Mutations in a nanobody designed against DivK

The target was the polar-differentiation response regulator DivK from Lignipirellula cremea: MPKILLIEDNESNRDLITRYLELFEYEVATATNGWEGLKRIQEEHAGIDLVLMDMNLPELDGWEVARRVKAEEATRGLPIIALTAHAMVGDRERALAAGCDDYATKPIDFPILFSKMESLQSKASI

The starting nanobody, numbered sequentially along its chain: QVQLQESGGGLVQAGGSLRLSCAASGTDAIVLRSGWYRQAPGKQREWVAGIGMLGLTRYADFVKGRFTISRDNAKNTVFLQMNSLKPEDTAVYYCNRVIWRDGEMESPWGKGTQVTVSS

Backbone model:
């Protein structure tokens, strides 16, 4: 089963997203802030298939996490979907400029999110 | 309420083929993913194959190219073509869907169909 790292500081959002991911038969690991998320990526990236990351994280924000992940050769191939609070065109460009592979706006449209996840996973599959 | 019904199981000789079908009824839901699982006596249920919204197919390693999952959206039906069957494929085969309905995600299961592969 694909393993998803969810980086999300809000407990209610983290619980809901985890429950739906698990129902969709993903294995889920979580992080509650940017530093924890970055550390898990750096240490566990070989076992992570995709990252779902809130951009508004405490400590180290999601934009900076994405830049650091994509700057390192060992981790730059790891797909990242940004979870953003706004559906503005600027937010998409900012997420892509930080190195994210796609984005989803809150509140999350789960059929759309799962479609985007499937698209990124098909590109990563051999 | 979504109800799933498997069919196409039965007794077959090793090396033979079967095609399983899984029809759904009572749904106005968006189908996010469909899958096949199997359970042999005394063993845990194991995943066999899946097909996603965009048609991405995935298979368990033990399938090794012998099985093919497909679907017919017009008939709301998912299939598992099983070729080169082995005695170790003997199990009850279950279909499962992940659906989106009225703002919630659900994962209904079929009741299963027996596949028996004789040596």
């Amino acid at each position: 089963m694909p393993k998803i790292l969810l980086i999300e500081d809000n407990e209610s959002n983290r619980d809901l997203i985890t429950r739906y991911l698990e129902l969709f038969e993903y294995e889920v690991a979580t992080a509650t802030n940017g530093w924890e998320g970055l550390k898990r990526i750096q240490e566990e990236h070989a076992g992570i298939d995709l990252v779902l990351m809130d951009m508004n994280l405490p400590e180290l924000d999601g934009w900076e996490v994405a830049r650091r992940v994509k700057a390192e050769e060992a981790t730059r191939g790891l797909p990242i979907i940004a979870l953003t609070a706004h559906a503005m065109v600027g937010d998409r460009e900012r997420a892509l400029a930080a190195g994210c592979d796609d984005y989803a706006t809150k509140p999350i449209d789960f059929p759309i999110l799962f479609s985007k996840m499937e698209s990124l996973q098909s590109k990563a599959s051999i | 309420q979504v109800q799933l019904q498997e069919s196409g199981g039965g007794l077959v000789q090793a090396g033979g083929s079967l095609r399983l079908s899984c029809a759904a009824s009572g749904t106005d839901a968006i189908v996010l993913r469909s899958g096949w699982y199997r359970q042999a006596p005394g063993k845990q249920r194991e995943w066999v194959a899946g097909i996603g919204m965009l048609g991405l197919t995935r298979y368990a390693d033990f399938v090794k190219g012998r099985f093919t999952i497909s679907r017919d959206n017009a008939k709301n039906t998912v299939f598992l073509q099983m070729n080169s069957l082995k005695p170790e494929d003997t199990a009850v085969y279950y279909c499962n869907r992940v659906i989106w309905r009225d703002g919630e995600m659900e994962s209904p299961w079929g009741k299963g169909t027996q596949v028996t592969v004789s040596s």

None of these binders was made or assayed, and all structures and binding effects are computed predictions.

1. The first candidate changed glycine 52 to alanine in CDR2 and methionine 105 to isoleucine in CDR3. Predicted binding improved, and this became the working design. Ala52 packed against target Glu118, which glycine had only grazed. Ile105 retained target Tyr20 but gave up methionine's contacts with Leu23, Phe24 and Phe114. Better filling near Glu118 may have outweighed that loss, although the mutations were not separated.

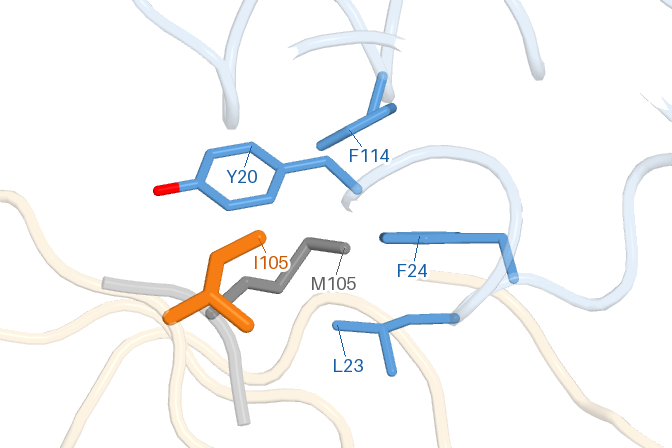
Methionine 105 to isoleucine near target Tyr20, Leu23, Phe24 and Phe114, with the old side chain gray, the new orange and target residues blue. The close-ups each come from a single predicted structure, whose polar contacts are dashed; the text goes by what most predictions agree on, which may be fewer bonds.

2. Changing leucine 54 to methionine and arginine 58 to tyrosine, both in CDR2, was computed to be unfavorable, and the working design stood. Met54 added target Ser119 to leucine's contacts with Ser115 and Glu118. Tyr58 still touched target Pro2 but hydrogen-bonded to Gln121 instead of the Phe24 backbone. Binder Met53 and Val98 also lost packing, while Arg33 and Ala52 gained contacts, leaving no clear cause.

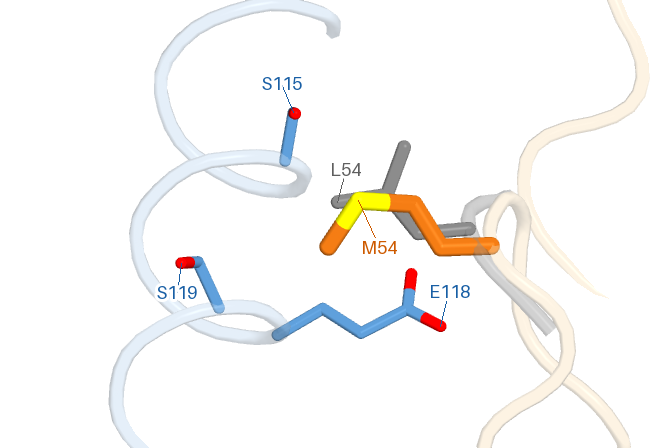
Leucine 54 to methionine near target Ser115, Glu118 and Ser119.

3. Arginine 33 to phenylalanine in CDR1, paired with alanine 52 to lysine, greatly reduced predicted binding. Phe33 packed on target Phe24 and Glu25, and Lys52 added a hydrogen bond to target Tyr26. However, binder Arg58 lost its bond to the Phe24 backbone and Tyr37 its packing on Glu25. Removing a positive charge beside the acidic Glu25, or crowding position 52, may have been costly.

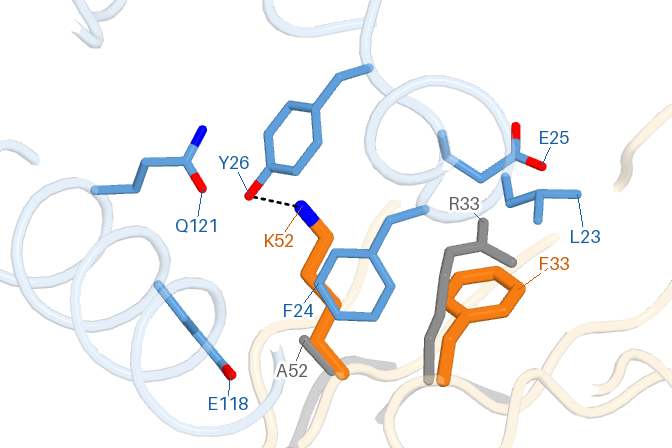
Alanine 52 to lysine and arginine 33 to phenylalanine near target Phe24, Glu25, Tyr26 and Glu118.

4. This candidate combined arginine 33 to methionine, serine 34 to aspartate, alanine 52 to leucine and, in CDR3, valine 98 to isoleucine. It was computed to be strongly unfavorable and could not be placed reliably on the target. Arg33 and Val98 had both rested on target Phe24, so altering them together may have disturbed that patch.

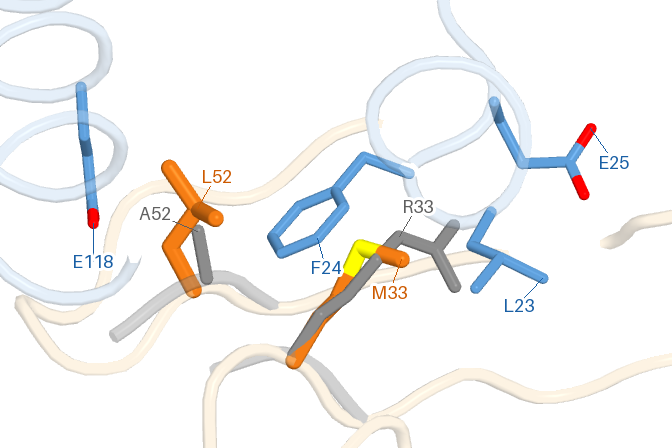
Arginine 33 to methionine and alanine 52 to leucine, overlaid on the earlier pose near target Leu23, Phe24, Glu25 and Glu118.

5. With glycine 55 to tyrosine in CDR2 and isoleucine 105 to valine, predicted binding was reduced. The backbone at 55 still hydrogen-bonded to target Glu118, and Val105 still met target Tyr20, so the contacts did not explain the decline. The loop may have preferred glycine's flexibility.

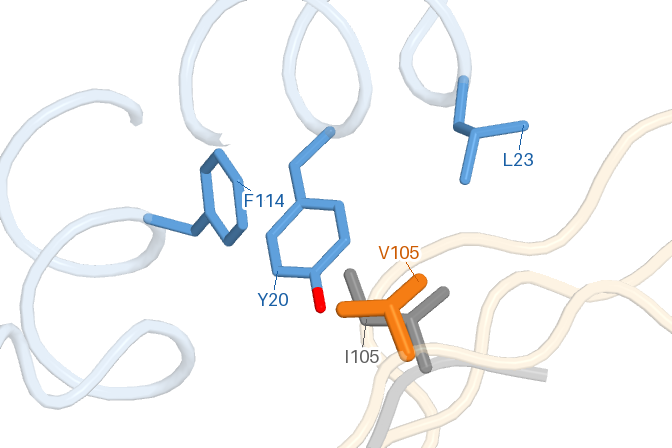
Isoleucine 105 to valine near target Tyr20, Leu23 and Phe114.

6. Valine 31 to threonine in CDR1 and alanine 52 to leucine together improved predicted binding, and both were carried forward. Neither residue at 31 touched the target consistently. Leu52 packed on target Glu118 as alanine had, and its larger nonpolar side chain may have filled the space better. Its acceptance here suggested that leucine alone had not caused the decline in candidate 4.

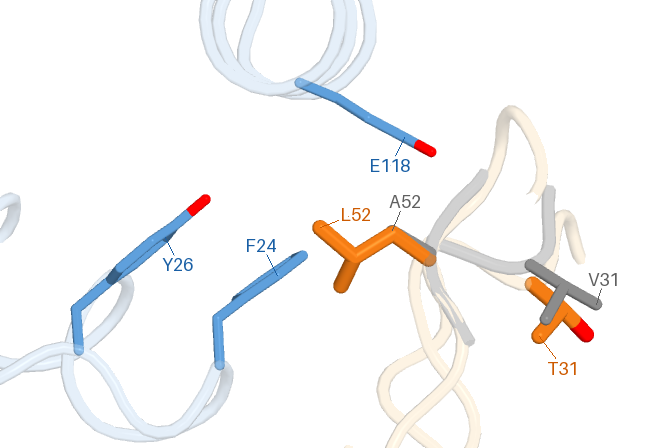
Alanine 52 to leucine and valine 31 to threonine, with target Phe24, Tyr26 and Glu118.

7. Alanine 29 to serine and serine 34 to aspartate in CDR1 were combined with leucine 54 to methionine and arginine 58 to tyrosine. The set was computed to be favorable and entered the working design. Positions 29 and 34 made no stable contact, while Met54 again reached target Ser119. This time Tyr58 kept arginine's hydrogen bond to the target Phe24 backbone and extended its packing from Pro2 to Phe24 and Tyr26. Binder Leu52 also gained Phe24, and Ile30 gained Pro111, although Val98 and Ile105 lost some packing. The contrast with candidate 2 suggested that the CDR2 pair depended on its surroundings, perhaps Leu52 or the CDR1 mutations.

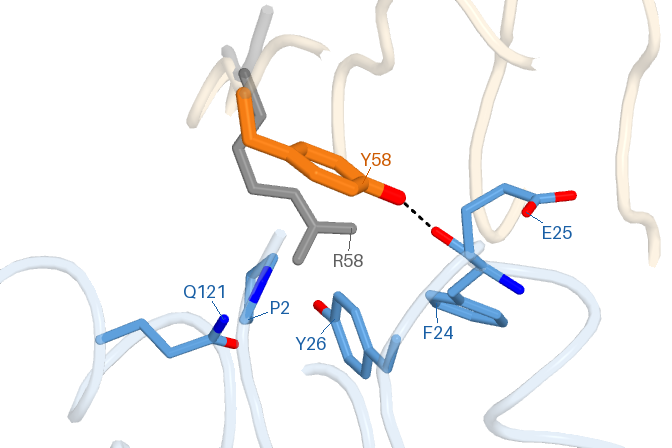
Arginine 58 to tyrosine near target Pro2, Phe24, Glu25, Tyr26 and Gln121.

8. Predicted binding was sharply reduced by arginine 33 to leucine with leucine 52 to valine, and no dependable binding orientation emerged. Arg33 had packed on target Phe24 and hydrogen-bonded to the Leu23 backbone, a bond that a leucine side chain cannot make. The shorter valine may also have failed to span target Phe24 and Glu118.

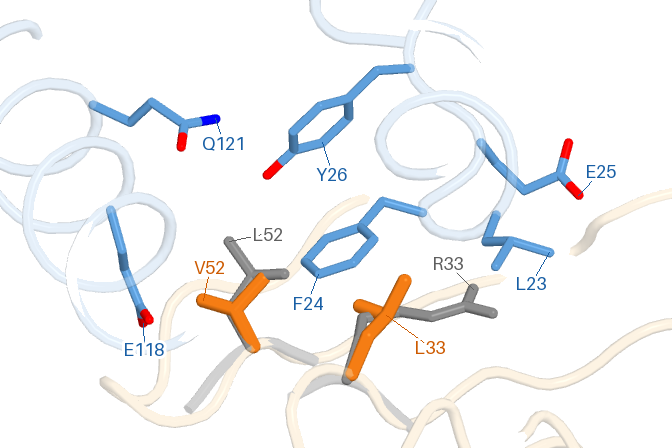
Leucine 52 to valine and arginine 33 to leucine, overlaid on the earlier pose near target Leu23, Phe24 and Glu118.

9. The next candidate changed leucine 32 to isoleucine and arginine 33 to lysine in CDR1, with methionine 53 to glutamate and leucine 56 to arginine in CDR2. It was computed to be highly unfavorable, with an uncertain placement. The backbones at 53 and 56 had bonded to target Glu118, which a nearby glutamate could repel. Preserving the charge at 33 did not rescue this combination.

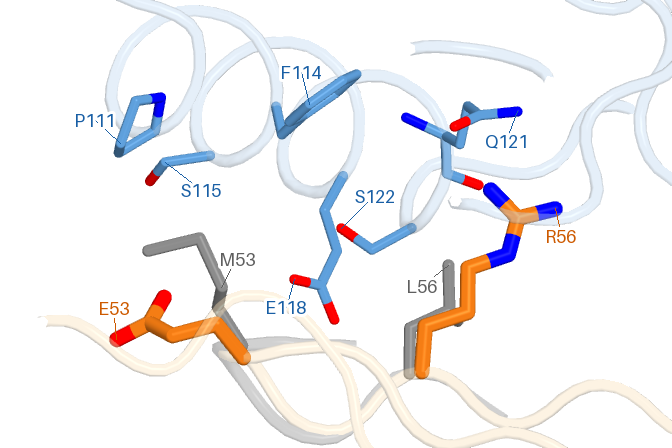
Leucine 56 to arginine and methionine 53 to glutamate near target Ser115, Glu118, Gln121 and Ser122.

10. Isoleucine 30 to phenylalanine, leucine 32 to isoleucine, leucine 56 to proline and valine 98 to alanine together greatly reduced predicted binding, leaving no reliable complex. Proline lacks the amide hydrogen that Leu56 presumably donated to target Glu118. The other mutations reshaped side chains that had covered target Pro111, Phe24, Phe114 and Leu23, so several causes were plausible.

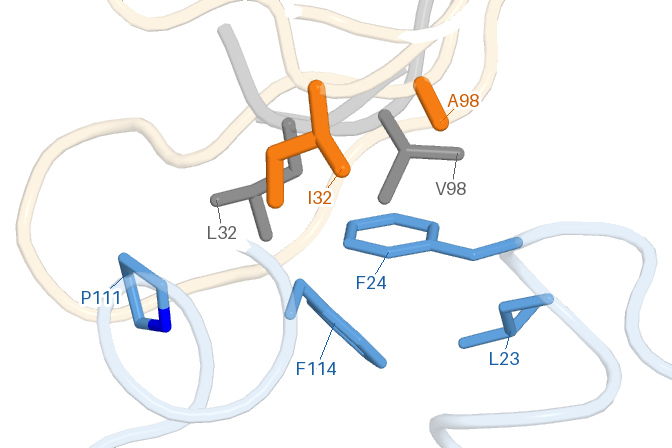
Leucine 32 to isoleucine and valine 98 to alanine near target Leu23, Phe24, Pro111 and Phe114.

11. Within CDR1, isoleucine 30 to methionine and leucine 32 to phenylalanine were computed to be unfavorable. Met30 kept target Pro111, and Phe32 kept Phe24, Pro111 and Phe114, but binder Arg33 lost its bond to the Leu23 backbone. The bulkier ring may have displaced its neighbor.

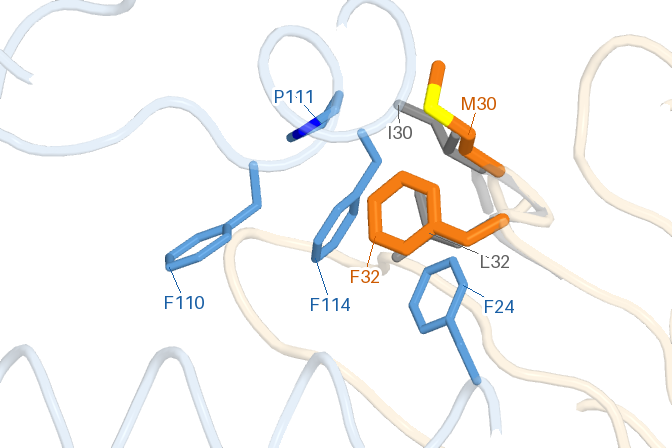
Leucine 32 to phenylalanine and isoleucine 30 to methionine near target Phe24, Phe110, Pro111 and Phe114.

12. Leucine 32 to alanine with arginine 33 to asparagine brought a large reduction in predicted binding, and the nanobody's position became uncertain. Alanine was probably too small to bridge target Phe24, Pro111 and Phe114, and asparagine too short to reach the Leu23 backbone.

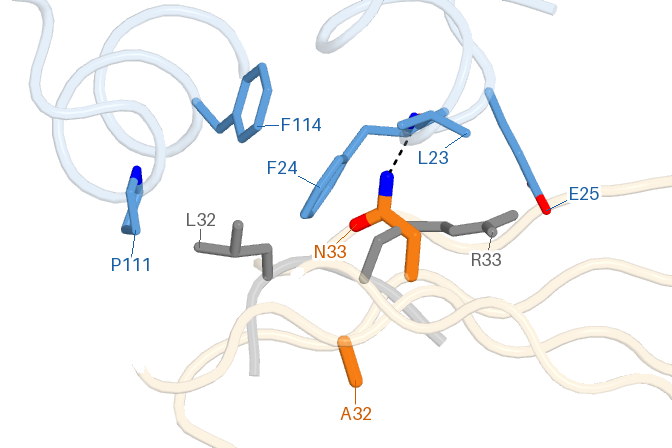
Arginine 33 to asparagine and leucine 32 to alanine near target Leu23, Phe24, Pro111 and Phe114.

13. In CDR2, tyrosine 58 to threonine and tyrosine 59 to arginine reduced predicted binding. Thr58 lost the packing on target Pro2, Phe24 and Tyr26, along with the hydrogen bond. Arg59 made no lasting contact, but Tyr59 had only brushed target Met1, so the missing ring at 58 was the likelier cause.

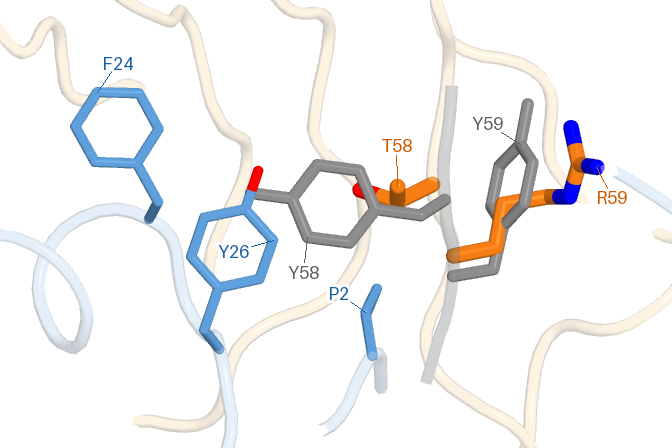
Tyrosine 58 to threonine and tyrosine 59 to arginine, with target Pro2, Phe24 and Tyr26.

14. Leucine 32 to asparagine, arginine 33 to methionine, methionine 54 to tyrosine and tyrosine 58 to glycine were together computed to be very unfavorable. No trustworthy complex was obtained. The original residues at 32, 33 and 58 had all touched target Phe24, which probably lost much of its cover, while Tyr54 may have crowded target Ser115 and Ser119.

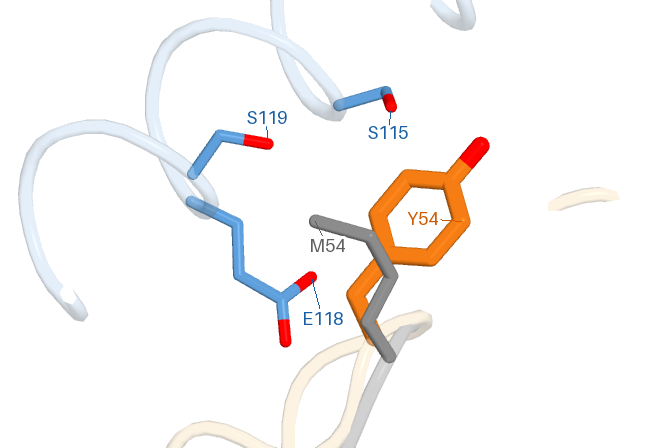
Methionine 54 to tyrosine, overlaid on the earlier pose near target Ser115, Glu118 and Ser119.

15. When arginine 33 to phenylalanine was paired with glycine 55 to serine, predicted binding was greatly reduced and the orientation was unresolved. The ring could not reproduce arginine's hydrogen bond to target Leu23, and serine may have strained the loop around target Glu118.

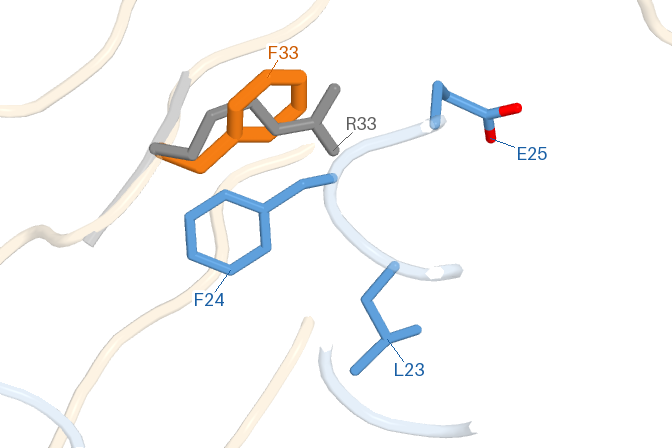
Arginine 33 to phenylalanine, overlaid on the earlier pose near target Leu23, Phe24 and Glu25.

16. Leucine 32 to valine with methionine 54 to alanine was computed to be strongly unfavorable and gave no convincing placement. Both side chains were shortened, probably loosening the packing on target Phe24, Pro111 and Phe114 at one site and Ser115, Glu118 and Ser119 at the other.

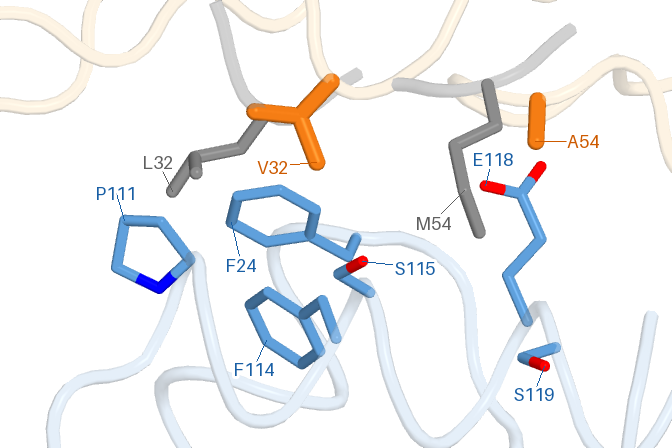
Methionine 54 to alanine and leucine 32 to valine near target Phe24, Pro111, Phe114, Ser115, Glu118 and Ser119.

Candidate 7 was the best overall, with a confidently modelled interface and predicted binding much improved over the start. It carried Ser29, Thr31, Asp34, Leu52, Met54, Tyr58 and Ile105.

Its sequence was: QVQLQESGGGLVQAGGSLRLSCAASGTDSITLRDGWYRQAPGKQREWVAGILMMGLTYYADFVKGRFTISRDNAKNTVFLQMNSLKPEDTAVYYCNRVIWRDGEIESPWGKGTQVTVSS

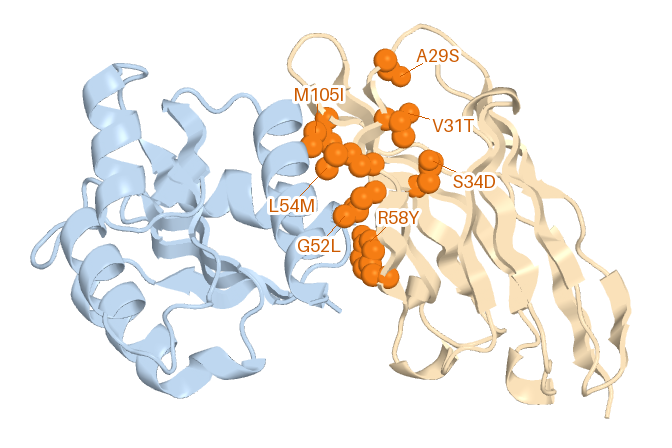
The final complex, with the target pale blue, the binder pale orange and side chains differing from the start as orange spheres.

The predictions favored close coverage of target Phe24 and its neighbors by binder Leu32, Arg33, Leu52 and Tyr58. Position 32 appeared to need leucine's size and shape, and position 33 arginine's reach and hydrogen bonding. Every candidate that replaced either fared worse, although always with other mutations present. Position 52 suited a medium-sized nonpolar side chain, and in that setting position 58 suited an aromatic one able to hydrogen-bond.

Target Glu118 was a second anchor, held by the backbone of binder residues 53 to 56, with a flexible methionine at 54 and glycine at 55. Around these sites, binder Tyr37 and Trp47 met target Glu25, while Ile30, Val98, Trp100 and Ile105 covered nonpolar parts of the target helices. The predictions argued against shrinking the central side chains, adding bulk at 32, or putting proline or new charges into the loop around Glu118.